Side-chain swaps in a nanobody against a GTP-binding protein

The nanobody covered a mostly helical surface of its target, a GTP-binding protein. Glutamates made much of that surface acidic, with alanines and a threonine forming less polar ground between them.

Target sequence: MPANLPPQYFEAEKTCRLAKRPEEKIAALEEMLAIMPKHKGTDHLRAELRGRIAKLTQLATKKSGVHRASMAIEKEGAAQ

Starting nanobody: EVQLVESGGGLVQAGGSLRLSCVASGINPSLYLAAWYRQPPGNERDWVATISSRNTFYADSVKGRFTVSRDNAKNTLYLQMNSLEPEDTATYYCWDMSRDIWGQGTLVTVSS

Backbone model:
């Protein structure tokens, strides 16, 4: 964990944890990425954040598509 | 403490445009993680758009018509609303997601 992250990083992290919408969680994670320094010491954590964004993006796309025209009775919010 | 004030609402004809503003004031009033919600008359508050430092996100019902943006120098969040429809009639609220603070809303009425 990098030291000396500003308060905004931890505010975004809390927002991500509490948000109910995938889009809001993604926005918070992107803010955390924008704040986090880019160097070897953070490469793994930054990769983890990007992975969480990718999973949430896929979830948000599934919910949007399922609600529209083709109503299969599918699980909403199914895990990847 | 941060306070949010929305403005720019009013009466507009269907097909028209409006630009809403949300001005943050107080101590460290940046809106780096923020959203717009709307509450149609007699209904629950619905998500419209969210903005981070890197990206913007939109509800399907407004995608392509509405644009959220931010002016950090003025601590102001904007919602540009184009091709307005009567279904867009609502009170629009600004939300500072990081501080969990809401504005008091600005009424938008779209007439046919």

Numbering runs sequentially along each chain, not by an antibody scheme. All structures and binding effects here were computed, and none is an experimental finding. Each round modified the baseline, meaning the best design up to then, and was compared with it. Swapped residues are the nanobody's, and the residues they touch are the target's.

Round 1. The swap p.Arg54Tyr replaced a CDR2 arginine that rested against Ala34. The variant was predicted to bind worse, and it had no reliable placement on the target. Giving up a positive charge near an acidic surface may have been the cost.

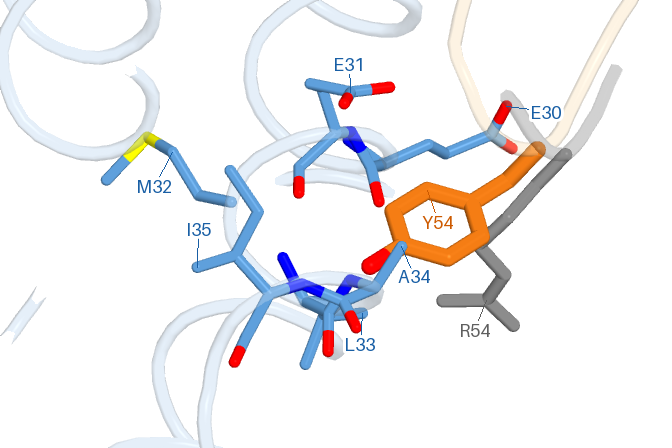
The p.Arg54Tyr swap near target Glu30, Glu31 and Ala34, with the old side chain gray, the new one orange and target residues blue. Each close-up shows one of several predicted models, with close polar atoms joined by dashes; a bond that most other predictions lack is treated as absent in the text.

Round 2. In CDR1, p.Tyr32His changed a residue that lay against Gln8 and Glu31 and hydrogen-bonded to Glu11 and the Gln8 backbone. Computed binding went down, and the docking was uncertain. Histidine was probably too short to reproduce those bonds.

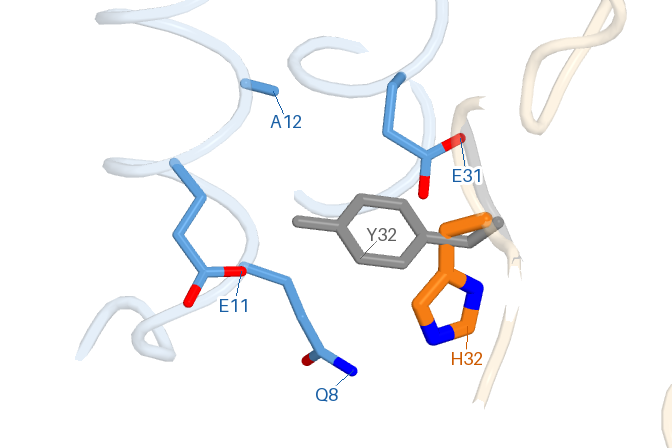
The p.Tyr32His swap beside target Gln8, Glu11, Ala12 and Glu31.

Round 3. Here p.Tyr32Phe and p.Arg54Asn altered both the tyrosine bonded to Gln8 and Glu11 and the arginine touching Ala34. The pair was predicted to be harmful, with no dependable model of the complex. Losing the hydroxyl, the charge or both could have been responsible.

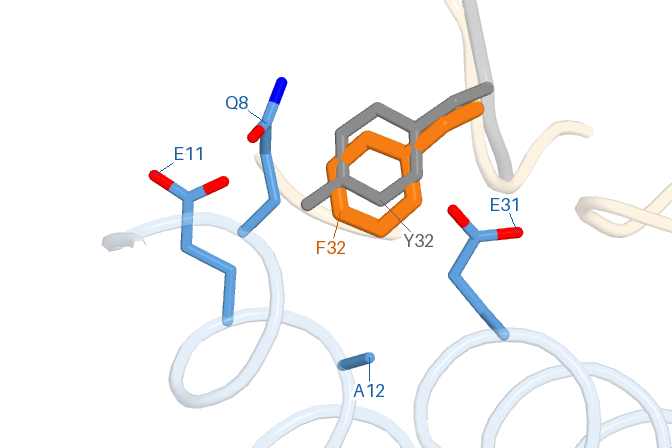
The p.Tyr32Phe swap with target Gln8, Glu11, Ala12 and Glu31.

Round 4. CDR3 received p.Met97Lys and p.Ser98Lys. The methionine had leaned on Thr15 and Glu24, while the serine only grazed Glu11 and Thr15. This variant was predicted to bind more weakly, and its position was unresolved. Lysines might seem suited to an acidic target, but a charge may have been a poor substitute for methionine's nonpolar contact.

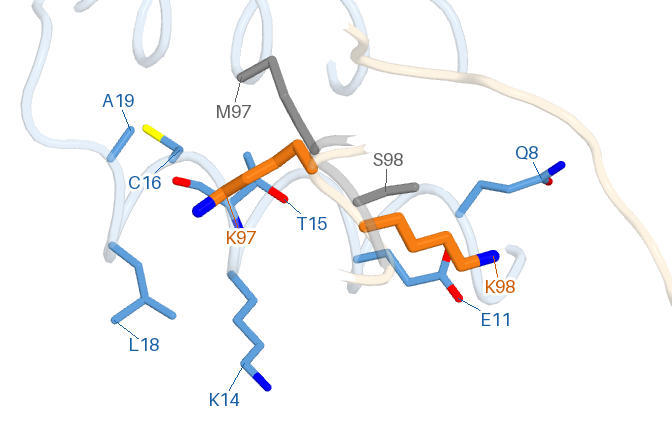
The p.Met97Lys and p.Ser98Lys swaps near target Glu11, Lys14, Thr15 and Leu18.

Round 5. This round combined p.Ser53Gly with p.Ser98Arg. Ser53 had hydrogen-bonded to Glu31 through both backbone and side chain, and Ser98 had brushed Glu11 and Thr15. Computed binding fell, leaving no trustworthy arrangement. The missing Ser53 hydroxyl and the bulky arginine were both plausible causes.

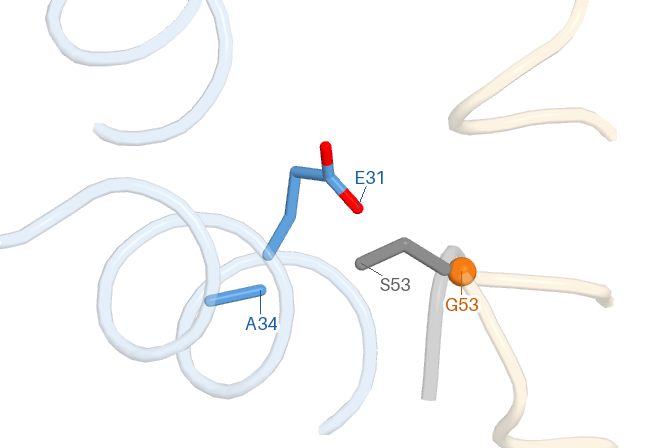
The p.Ser53Gly swap near target Glu31 and Ala34.

Round 6. With p.Leu33Ala, a CDR1 leucine nestled among Ala12, Thr15, Ala27 and Ala28 was shortened. The swap was predicted to be harmful, and the nanobody could not be placed with confidence. A lone methyl group likely left this nonpolar patch underfilled.

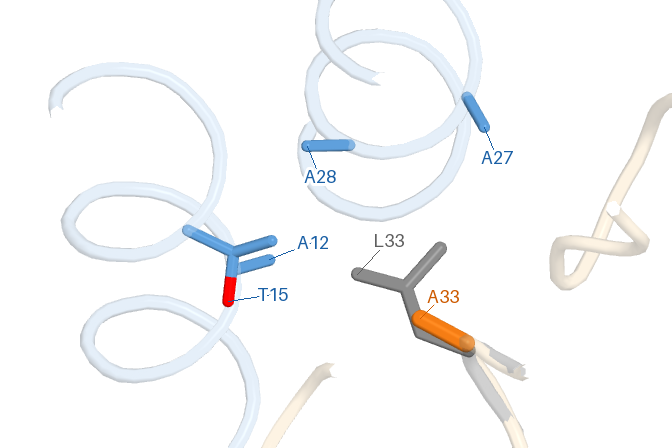
The p.Leu33Ala swap among target Ala12, Thr15, Ala27 and Ala28.

Round 7. Two serines were exchanged through p.Ser52Ala and p.Ser98Ala, the first lying against Ala27 and the second just reaching Glu11 and Thr15. The variant was predicted to bind better and became the baseline. The nanobody shifted on the target, though both alanines kept the serines' contacts. Shedding hydroxyls that had no hydrogen-bond partner on the target may have helped, but neither swap was tested alone.

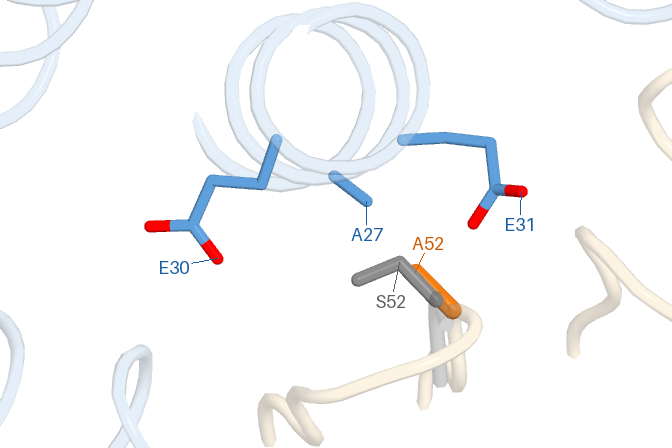
The p.Ser52Ala swap beside target Ala27, Glu30 and Glu31.

Round 8. The swap p.Tyr32Asn replaced the ring that still touched Gln8 and Glu31 and bonded to Glu11. Computed binding dropped sharply, with no credible docking. Asparagine can form hydrogen bonds, but presumably lacked the reach and broad surface needed here.

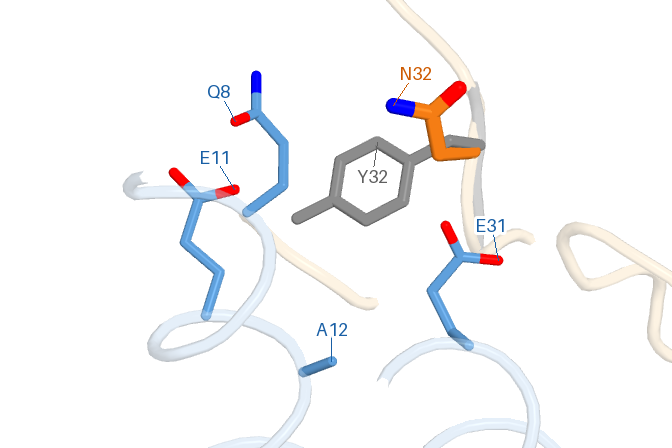
The p.Tyr32Asn swap with target Gln8, Glu11, Ala12 and Glu31.

Round 9. In CDR2, p.Thr50Ile changed a threonine that had only faint contact with Glu24 and Ala27. The design was predicted to bind much more tightly and was carried forward. Isoleucine settled against Glu23, Glu24 and Ala27, probably filling a gap along the glutamates' nonpolar stems. Elsewhere, the nanobody's Asp46 gained a salt bridge to Arg21 and its Trp95 met Glu24, while its Asn55 lost a hydrogen bond to Glu30.

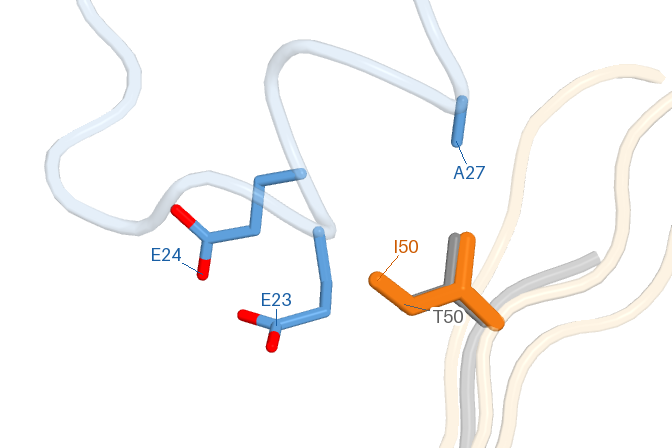
The p.Thr50Ile swap facing target Glu23, Glu24 and Ala27.

Round 10. Next came p.Ala52Lys and p.Asn55Gly. The alanine now skimmed Ala27 and Glu31, and the asparagine skimmed Glu30. Together the swaps were predicted to be very harmful, and no reliable complex emerged. Lysine may have crowded the helix, or glycine may have loosened the loop.

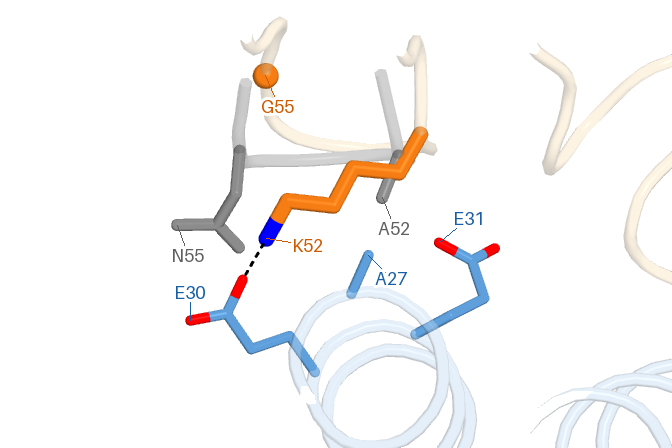
The p.Ala52Lys and p.Asn55Gly swaps near target Ala27, Glu30 and Glu31.

Round 11. The swap p.Tyr32Leu put an aliphatic side chain where tyrosine contacted Gln8 and Glu31 and bonded to Glu11. The variant was predicted to bind worse. Leucine hardly reached Gln8 and Glu31, and the Glu11 bond was gone. The nanobody moved and its Trp47 gained a hydrogen bond to Glu23, which apparently did not compensate.

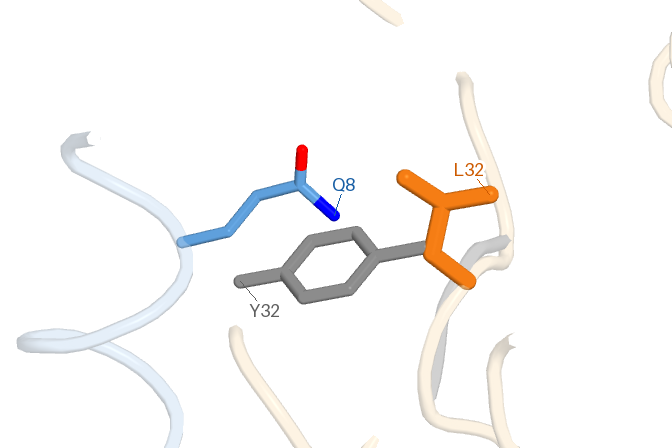
The p.Tyr32Leu swap near target Gln8.

Round 12. On its own, p.Ala52Leu enlarged the residue in light contact with Ala27 and Glu31. Computed binding went down steeply, and the placement was doubtful. Like the lysine variant, this suggested little spare room at position 52.

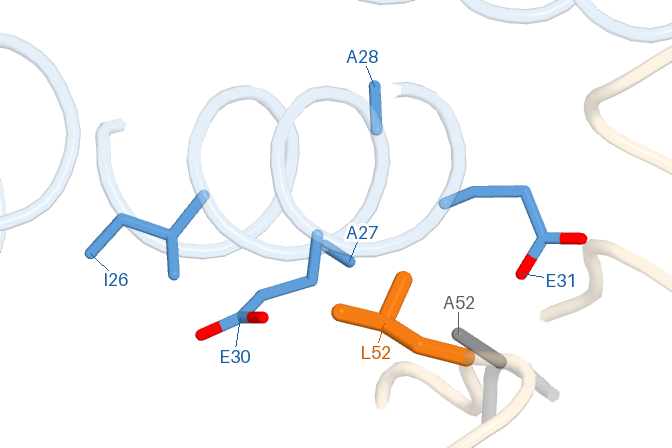
The p.Ala52Leu swap near target Ile26, Ala27, Glu30 and Glu31.

Round 13. In CDR2, p.Phe57His replaced a ring lying across Ile26, Ala27 and Glu30. The swap was predicted to be helpful and entered the baseline. Histidine traded those contacts for a hydrogen bond to Glu30. A ring able to donate that bond probably suited the carboxylate better than a purely nonpolar one.

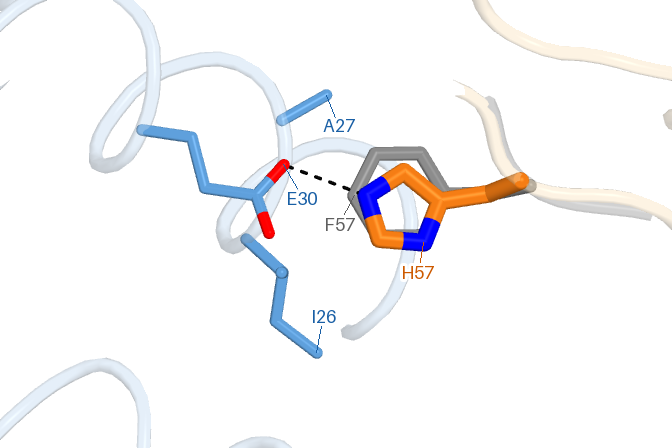
The p.Phe57His swap beside target Ile26, Ala27 and Glu30.

Round 14. This time p.Ser53Gly was made alone, at the serine doubly bonded to Glu31. The variant was predicted to bind far more weakly. The backbone bond survived, but the side-chain bond disappeared. The nanobody's Arg54 also left Ala34, while its Ala52 drew closer to Ala27. The hydroxyl seemed important, although glycine's flexibility could have contributed.

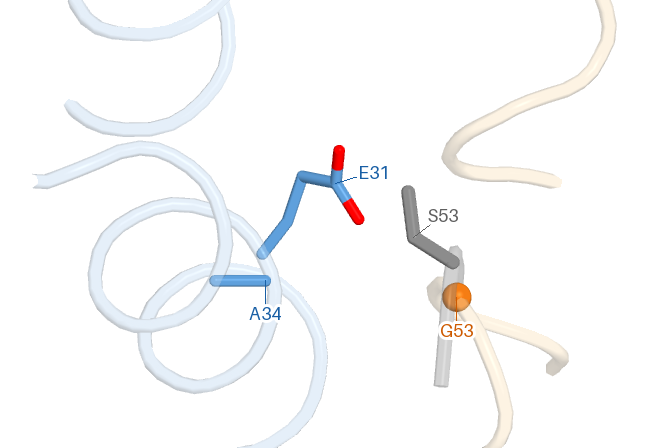
The p.Ser53Gly swap with target Glu31 and Ala34.

Round 15. The swaps p.Leu33Val and p.Asn55Pro changed the leucine covering Ala12, Thr15, Ala27 and Ala28 and the asparagine now resting on Glu30. Computed binding fell a long way, without a dependable docked structure. Valine may have been too short, and proline may have distorted CDR2.

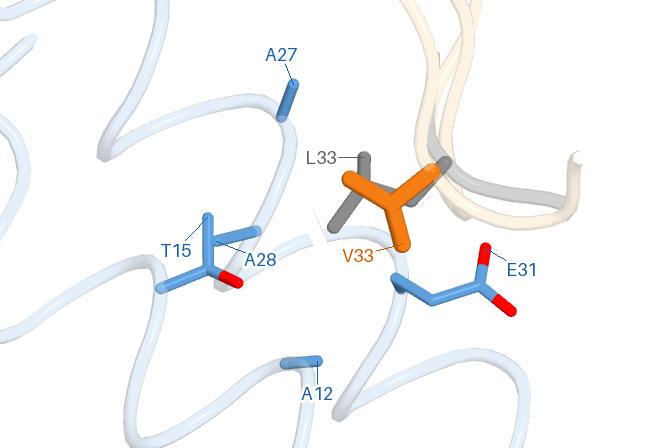
The p.Leu33Val swap among target Ala12, Thr15, Ala27 and Ala28.

Round 16. With p.Leu33Tyr, an aromatic ring took the leucine's place over Ala12, Thr15, Ala27 and Ala28. The design was predicted to bind much worse, and its orientation was uncertain. Since the smaller replacements had also fared badly, the patch probably called for leucine's particular size and shape.

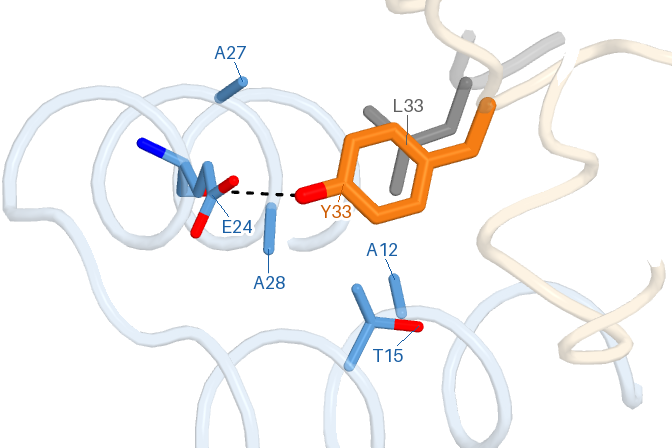
The p.Leu33Tyr swap near target Ala12, Thr15, Ala27 and Ala28.

Round 17. Here p.Tyr32Val accompanied p.Ile50Leu. The tyrosine had engaged Gln8, Glu11 and Glu31, and the isoleucine sat against Glu23 and Glu24. The combination was predicted to be strongly harmful. Valine retained only the Glu31 contact, whereas leucine kept both of isoleucine's partners. That pointed toward position 32, though it did not clear the leucine.

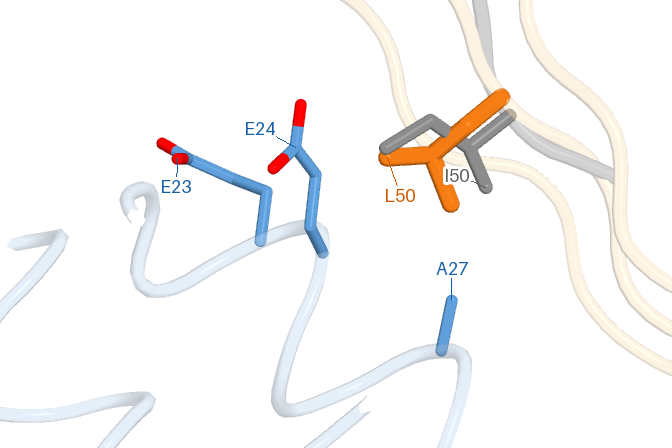
The p.Ile50Leu swap facing target Glu23, Glu24 and Ala27.

The best design overall came from round 13 and carried p.Thr50Ile, p.Ser52Ala, p.Phe57His and p.Ser98Ala. It was predicted to bind far better than the starting nanobody, with a confidently modelled interface.

Final nanobody: EVQLVESGGGLVQAGGSLRLSCVASGINPSLYLAAWYRQPPGNERDWVAIIASRNTHYADSVKGRFTVSRDNAKNTLYLQMNSLEPEDTATYYCWDMARDIWGQGTLVTVSS

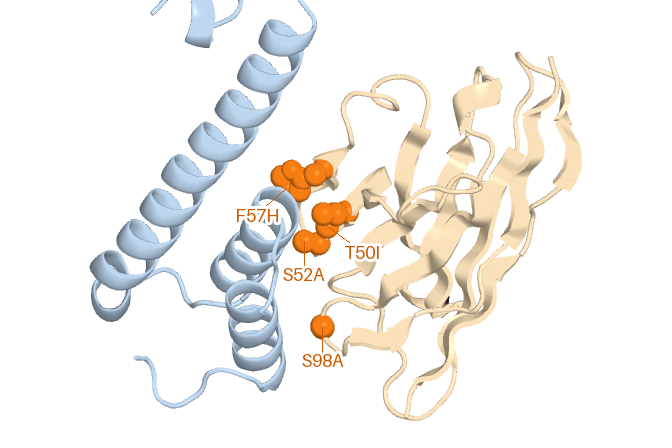
The final complex, with the target pale blue, the nanobody pale orange and side chains that differ from the start as orange spheres.

For this target, the predictions favored close-fitting nonpolar side chains combined with hydrogen-bond donors aimed at the glutamates. The nanobody's Leu33 covered the target's alanine and threonine patch, and its Ile50 lay along Glu23 and Glu24. The favored donors were Tyr32 for target Glu11, Ser53 for Glu31 and His57 for Glu30. Small residues suited position 52, and alanine was carried along at 98.

The nanobody's Arg54, Asn55 and Met97 were best left in place, although only Arg54 was changed alone. Its Tyr37, Asp46, Trp47, Asp60 and Trp95 also made contacts with the target but were never varied.

The predictions argued against replacing Tyr32, resizing Leu33, removing the Ser53 hydroxyl or adding bulk at 52. They also gave no support to adding positive charge simply because the surface was acidic: every variant with a new lysine or arginine was predicted to bind worse, though each carried two swaps.